The binder covers a mostly helical surface of a Streptomyces restriction endonuclease, where nonpolar side chains lie beside polar and charged ones. It is a helical minibinder of 91 residues. All structures here are computed, so every effect on binding is a prediction and none is a measurement.

Target sequence: MSPTPNGPAEAGLGTRTVAEAVGNDPAVWAFAAMKDAPGHLQAVVLAVMNTAHELDAVQRHLLDDVVRAIEELSKTEAGTDSLRATDGLLGDRGARIECLAVRRGELLRRLDAHLALYQAANSGPQPPTAPTRTAGTAHPADSPPQARGPRR

Starting binder: LRRFVEEVLEELIRYGKQLLWDLAMDLFNNVYPESEEEVEEIVREVEEVVREFIARHPELSGITEEKIEEALDLVELMLEPKVRQARAARA

Backbone model:
Amino acid sequence: MSPTPNGPAEAGLGTRTVAEAVGNDPAVWAFAAMKDAPGHLQAVVLAVMNTAHELDAVQRHLLDDVVRAIEELSKTEAGTDSLRATDGLLGDRGARIECLAVRRGELLRRLDAHLALYQAANSGPQPPTAPTRTAGTAHPADSPPQARGPRR
Amino acid sequence: LRRFVEEVLEELIRYGKQLLWDLAMDLFNNVYPESEEEVEEIVREVEEVVREFIARHPELSGITEEKIEEALDLVELMLEPKVRQARAARA
């Protein structure tokens, strides 16, 4: 069972989380956000990118380990496992799965925090990574001429 | 470096469509240039490997020159702060 059977769900967990938060392709967003930013904002953007990248890797490794754990457990069920092994059914893999799952949760919280810091620090002039004005490009169907925008 | 870039690109074909983003982040986490000259050299070598790789894989022919340039610019932008860090550590 491949962890990517959907094909178009190409983005890993961290990358998808960023895409949903910024409403744009994360690479396009990151480049625009960093291009003329002061160094401390660049550091925040890099933290977002790096946390997302690590989250992608952690999820991938976790799923790989889970697949292998299922294979090993299936050997026990089928009676083909090594009866003389001294490291249990999964060896270090079981502990690694638990550690990766804990780290995945920590990275998700960290990614959310970095995204919140970026959005707070950059709530003024935004790069063109804010797609809500042009979500789906045009509003030919249901947008009036924007004459009555009650803001609140 | 060349073999590292090739391994990253091979994995990206297998797992999908973030070819150049994941390359940029893997480079960020694995290379430590100490000068702007080293950044330029790294970017140039990466470009060479990426273009050779794309030429060998017809399924990647849809990657536009714009996408390649965006990725290389991102790599350069990400590596510049590392030069500042290296310079500060030497001071």
């Amino acid at each position: 069972m491949s962890p990517t059977p959907n094909g178009p769900a190409e983005a890993g967990l961290g990358t998808r989380t960023v895409a949903e938060a910024v409403g744009n392709d994360p690479a396009v967003w990151a480049f625009a956000a960093m291009k003329d930013a002061p160094g401390h904002l660049q550091a925040v953007v890099l933290a977002v990118m790096n946390t997302a990248h690590e989250l992608d890797a952690v999820q991938r490794h976790l799923l790989d380990d889970v697949v292998r754990a299922i294979e090993e457990l299936s050997k026990t069920e089928a009676g083909t496992d090594s009866l003389r092994a001294t490291d249990g059914l999964l060896g270090d893999r079981g502990a690694r799965i638990e550690c990766l799952a804990v780290r995945r949760g920590e990275l998700l919280r960290r990614l959310d925090a970095h995204l919140a810091l970026y959005q707070a620090a950059n709530s003024g002039p935004q790069p063109p990574t804010a797609p809500t004005r042009t979500a789906g490009t045009a509003h030919p169907a249901d947008s009036p001429p924007q004459a009555r925008g009650p803001r609140r | 470096l060349r073999r590292f870039v090739e391994e990253v690109l091979e994995e990206l074909i297998r797992y999908g469509k973030q070819l150049l983003w994941d390359l940029a982040m893997d480079l960020f986490n694995n290379v430590y240039p100490e000068s702007e000259e080293e950044v330029e050299e790294i970017v140039r070598e990466v470009e060479e490997v990426v273009r050779e790789f794309i030429a060998r894989h017809p399924e990647l022919s849809g990657i536009t020159e714009e996408k390649i340039e965006e990725a290389l610019d991102l790599v350069e932008l990400m590596l510049e702060p590392k030069v500042r860090q290296a310079r500060a550590a030497r001071a």

Each variant is made from the best design so far, the incumbent, and compared with it. Mutations always refer to the binder.

D26F replaces Asp26 in binder helix 2, which hydrogen bonds to target His53. Would this variant be predicted to bind better or worse than the incumbent?

Result: Worse, and it is set aside. No reliable complex emerges. Phenylalanine cannot make the aspartate's hydrogen bond, which is a likely reason for the loss.

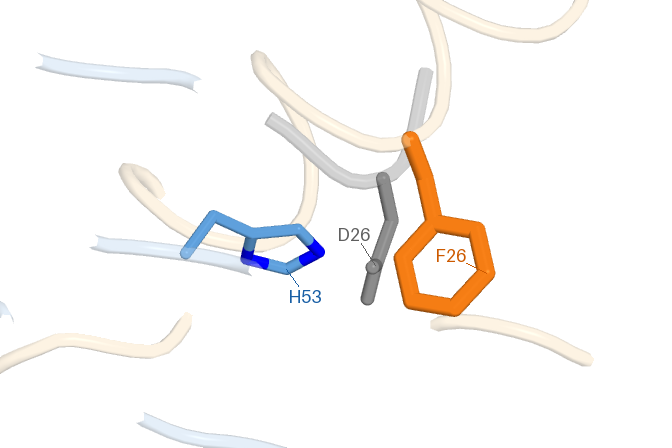
D26F beside target His53, with the old side chain gray, the new one orange and the target residue blue. Dashes in these pictures mark polar contacts in a single prediction; the text follows the consensus of the predictions, so the two can differ.

D22E, M25Y and E70K come together. In binder helix 2, Asp22 lies near the like charge of target Asp56, and Met25 rests against target Met49, Asn50 and His53. Glu70 in helix 4 grazes target Phe31. Would you expect weaker binding than the incumbent's, or stronger?

Result: Weaker, most likely, so the incumbent stays. The variant's placement is uncertain. A rigid tyrosine may fit poorly where flexible methionine lay, though the other mutations could contribute.

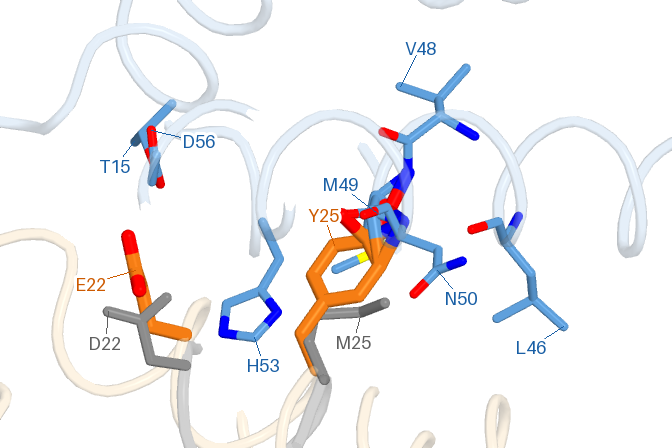
M25Y and D22E, with target residues including Met49, Asn50, His53 and Asp56.

W21T shrinks Trp21 in binder helix 2, which touches target Pro26, Ala27 and Met49. E80K reverses a charge in helix 4 that has no steady partner on the target. In what direction, if any, would the pair move predicted binding?

Result: Downward, and neither is kept. Without a dependable model of the complex, the loss cannot be assigned to either mutation.

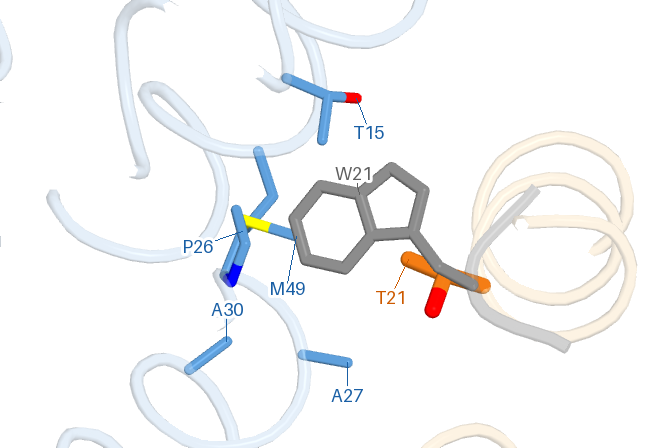
W21T, with target residues including Pro26, Ala27 and Met49.

D22P, D26T and R84E alter the binder's Asp22, near target Asp56; its Asp26, hydrogen bonded to target His53; and its Arg84 in helix 4, which brushes target Gln42. Is predicted binding up, down or flat?

Result: Down, leaving the starting design in place. The binder finds no convincing position. This variant and D26F both remove Asp26 and both fare worse, which hints that its hydrogen bond matters.

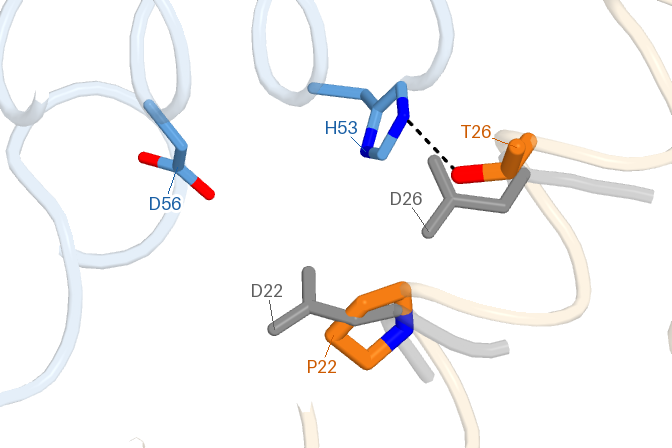
D22P and D26T beside target His53 and Asp56.

P81Y replaces Pro81 in binder helix 4, which sits against target Leu46. What verdict would you give it for binding?

Result: Favorable; predicted binding goes up, and this variant becomes the incumbent. Tyr81 retains the contact with target Leu46 and also reaches Gln42 and Ala43. The larger ring probably covers more of the target helix, and removing proline may also steady the binder's own.

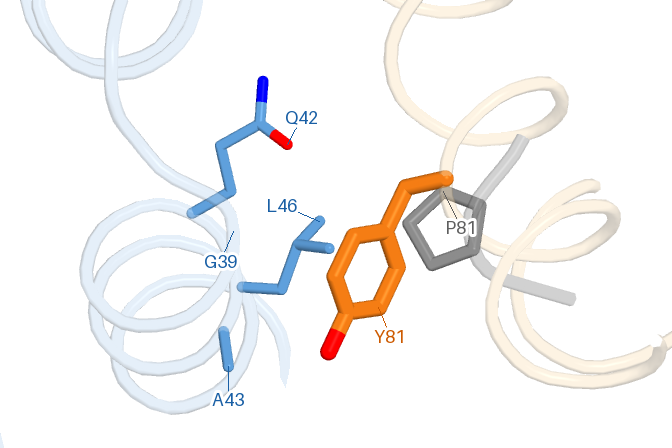
P81Y with target Gly39, Gln42, Ala43 and Leu46.

D26E lengthens the binder's hydrogen bond partner for target His53. With it come F28Q in helix 2, where Phe28 meets target Leu46, and L74H in helix 4, where Leu74 meets target Ala30, Phe31 and Met49. Should this variant bind better or worse than the incumbent?

Result: Far worse in the prediction, and it is dropped. No trustworthy complex is available. Putting polar side chains at two hydrophobic contacts is a plausible cause, although D26E may share the blame.

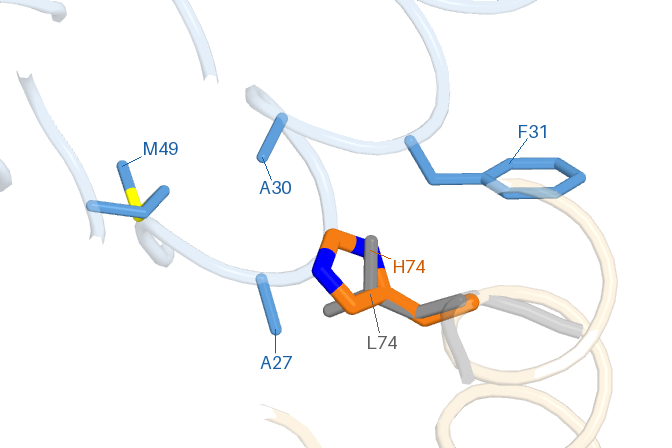
L74H with target Ala27, Ala30, Phe31 and Met49.

W21T is now paired with E70V. Binder Trp21 lies against target Pro26, Ala27 and Met49, while binder Glu70 only just reaches target Val28. Would modeled binding be weaker than the incumbent's, or stronger?

Result: Much stronger, most likely, and both mutations carry forward. Val70 nestles against target Ala27 and Val28, while Thr21 only skims Ala27 and Met49. The binder shifts, and its Gln18 gains hydrogen bonds to target Thr15, Asp56 and the Gly12 backbone. Binder Lys67 loses its salt bridge to target Asp25, and binder Leu74 and Met78 leave target Met49.

Valine probably suits this nonpolar spot better than glutamate does, and the smaller residue at 21 may permit the shift. Since W21T fares worse alongside E80K, the credit belongs to the pair in this background.

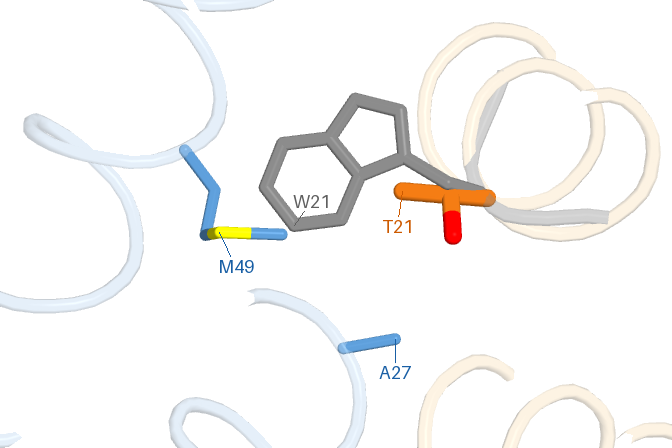
W21T near target Ala27 and Met49, with the old binder laid onto the new pose.

Q18A trims the binder's loop residue Gln18, which touches target Ala11 and hydrogen bonds to Gly12, Thr15 and Asp56. N29Q lengthens Asn29 in helix 2, which hydrogen bonds to target Asn50. Which way, if any, would computed binding move?

Result: Sharply downward, so the incumbent stands. Ala18 has no lasting target contact, Gln29 still bonds to Asn50, and the binder moves. The lost loop contacts may be costly, or the longer side chain at 29 may push the binder out of register.

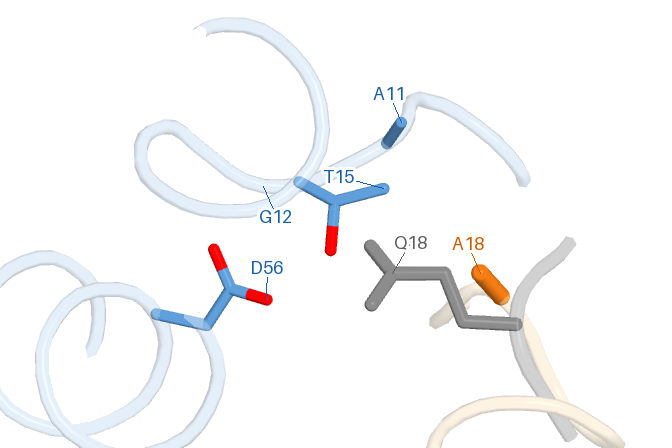
Q18A with target Ala11, Gly12, Thr15 and Asp56.

Y15E, D73Y and L74V span two binder helices. Tyr15 in helix 1 leans on target Arg60. In helix 4, Asp73 touches target Phe31, and Leu74 touches target Ala27, Ala30 and Phe31. Up, down or flat for predicted binding?

Result: Far down, and the variant is discarded. Its position on the target is unresolved. Losing the ring against Arg60 and reshaping the surface against Phe31 could each do harm.

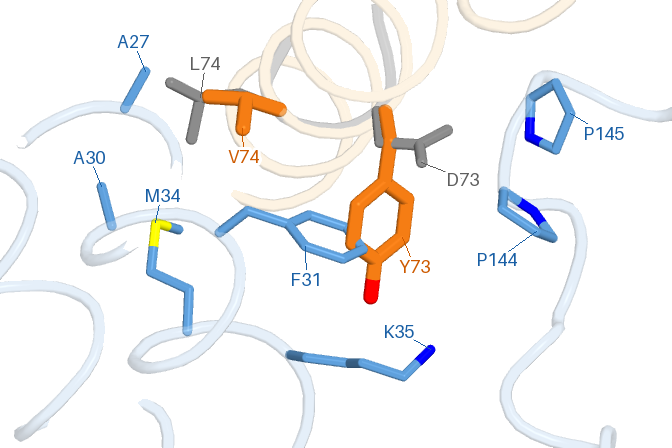
D73Y and L74V laid onto the earlier design's pose, with target residues including Ala27, Ala30, Phe31 and Met34.

V43L in binder helix 3 and E76R in helix 4 change residues with no steady target contact, while L74F enlarges the leucine facing target Ala27, Ala30 and Phe31. What is your verdict on binding?

Result: Unfavorable; predicted binding goes down, and the incumbent remains. Phe74 reaches target Ala30, Phe31, Met34, Leu46 and Met49, while Leu43 and Arg76 stay out of contact. As the binder shifts, its Phe28 gains target Asn50 and its Val70 loses target Ala27. The wider contacts bring no net gain, and they do not reveal which mutation causes the loss.

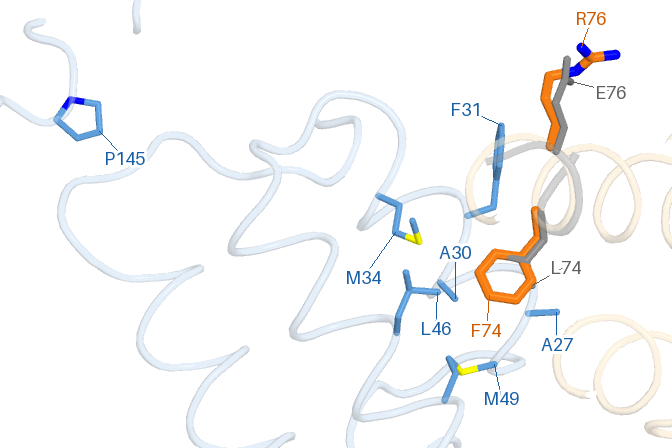
L74F and E76R, with target residues including Ala30, Phe31, Met34, Leu46 and Met49.

L74F next comes with K17S and L77V. Binder Leu74 again faces target Ala27, Ala30 and Phe31. Lys17, in a binder loop, touches target Ala9, and Leu77 in helix 4 touches target Phe31, Met34 and Lys35. Is the expected binding better or worse than the incumbent's?

Result: Neither; it is predicted to be about the same, and nothing is adopted. Phe74 makes the same broad contacts as before, Val77 keeps target Phe31 and Met34, and Ser17 grazes target Glu10. Position 74 thus appears able to hold an aromatic ring, with no evident advantage.

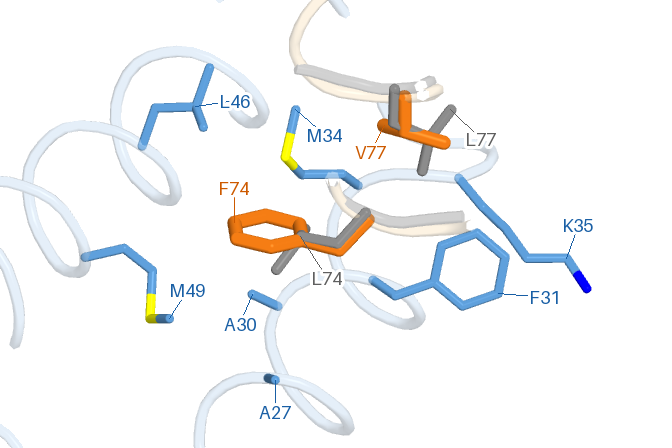
L74F and L77V, with target residues including Phe31, Met34, Lys35 and Met49.

D22P is combined with V43L. Binder Asp22 now rests on and hydrogen bonds to target His53, still near target Asp56, while binder Val43 has no steady target contact. Would the variant be predicted to bind more weakly or more strongly?

Result: Probably neither; it is roughly equal, and the incumbent stays. Pro22 scarcely meets His53, and Leu43 remains out of contact. The binder shifts, its Gln18 losing the hydrogen bonds to the target as its Lys17 gains one to the backbone of target Glu10. Relief of charge repulsion may offset the lost bonds.

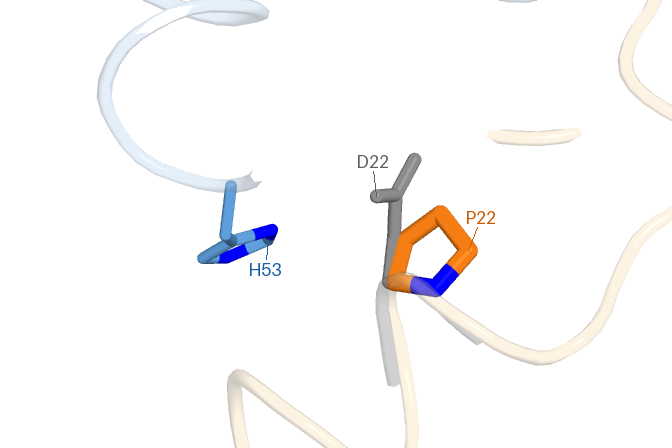
D22P beside target His53.

D22A alone removes the same binder carboxylate from beside target His53 and Asp56. In what direction, if any, would it move binding?

Result: No direction; predicted binding stays put, as does the incumbent. Ala22 makes only slight contact with His53. The aspartate's hydrogen bond seems to earn little overall, perhaps because it comes with a nearby like charge.

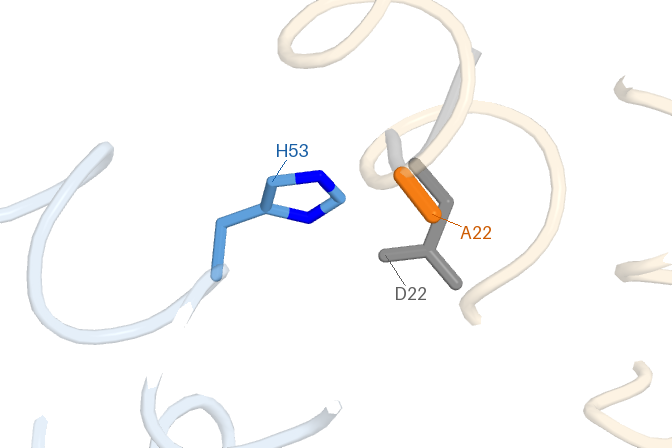
D22A beside target His53.

F28W enlarges binder Phe28, which presses against target Leu46, and E76Q neutralizes binder Glu76, which has no regular target partner. Is computed binding up, down or flat?

Result: Down by a wide margin, and the variant is dropped. Trp28 still meets Leu46 and Gln76 remains out of contact, so the contacts do not explain the fall. A poor fit for the bulkier ring is one possibility.

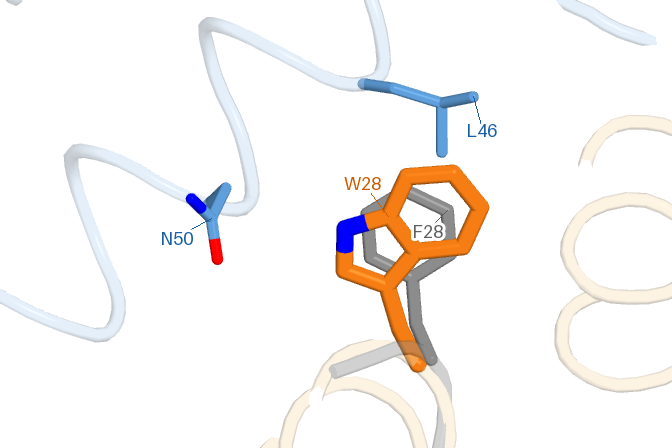
F28W with target Leu46 and Asn50.

K17E reverses the charge of the binder lysine touching target Ala9, and L74V shortens the leucine against target Ala27, Ala30 and Phe31. What verdict would you give the pair?

Result: Unfavorable; modeled binding goes down, and neither is retained. Glu17 has no steady contact, and Val74 keeps target Ala27 and Phe31 but loses Ala30. The binder shifts, its Met78 gaining target Met49 and its Gln18 losing hydrogen bonds to target Thr15 and Asp56. Both variants containing L74V fare worse, suggesting that valine is too short, though neither isolates it.

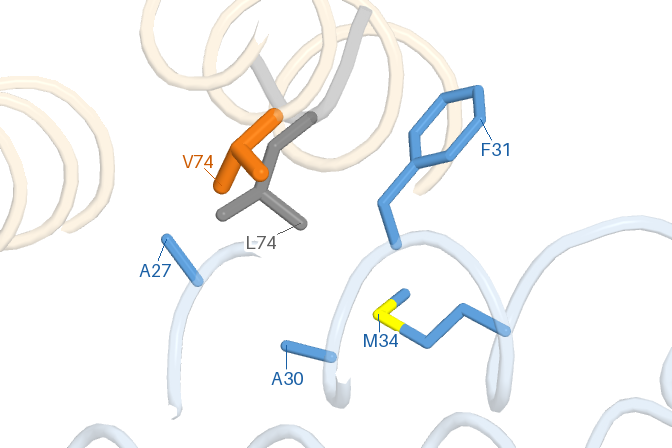
L74V with target Ala27, Ala30, Phe31 and Met34.

E10R joins D22P and L77V. The binder's Glu10, in helix 1, has no steady target contact; its Asp22 bonds to target His53 near Asp56; and its Leu77 meets target Phe31, Met34 and Lys35. Would this variant be expected to bind better or worse than the incumbent?

Result: Better, by prediction, and all three mutations are kept. Arg10 has no steady contact, Pro22 brushes target His53, and Val77 holds target Phe31 and Met34. The binder shifts, and its Gln18 loses its hydrogen bonds to the target. These contacts do not account for the gain. Removing two acidic residues may improve the electrostatics, but D22P and L77V each also appear in neutral variants, and E10R is never tested alone.

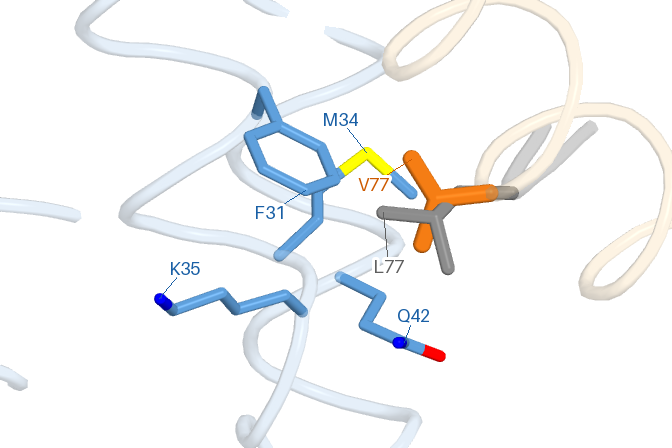
L77V with target Phe31, Met34, Lys35 and Gln42.

This variant is the best overall. It carries E10R, W21T, D22P, E70V, L77V and P81Y, has a confidently modeled interface, and is predicted to bind far better than the starting design.

Final binder: LRRFVEEVLRELIRYGKQLLTPLAMDLFNNVYPESEEEVEEIVREVEEVVREFIARHPELSGITEEKIEVALDLVEVMLEYKVRQARAARA

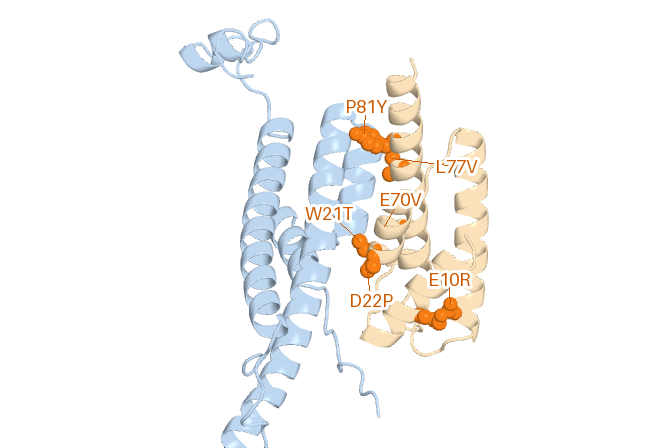
The whole final complex, with the target pale blue, the binder pale orange and the side chains that differ from the start as orange spheres.

The predictions favor a binder that presents a largely nonpolar face of helix 4 to this target. Binder Val70 covers target Ala27 and Val28, while binder Asp73, Leu74 and Val77 gather around target Phe31. Binder Met78 spans target Met34 and Leu46, and binder Arg84 hydrogen bonds to target Gln42. Tyrosine at binder position 81, lying over target Gln42, Ala43 and Leu46, is the one gain traced to a single mutation. Position 74 appears to suit leucine and tolerate phenylalanine, and position 77 accepts leucine or valine.

On helix 2, the favored design keeps flexible Met25 against target Met49, Asn50 and His53, and Phe28 against target Leu46. Its short polar Asp26 and Asn29 hydrogen bond to target His53 and Asn50, respectively, while Tyr15 in helix 1 covers target Arg60. Binder position 22 needs no acid, and a small threonine at 21 does well in company with Val70. The hydrogen bonds of binder Gln18 are absent from the best design, although replacing it together with Asn29 is costly.

The predictions argue most directly against phenylalanine in place of binder Asp26. With less certainty, because the mutations come in groups, they also disfavor glutamate at 15, tyrosine at 25 or 73, glutamine or tryptophan at 28, and histidine or valine at 74.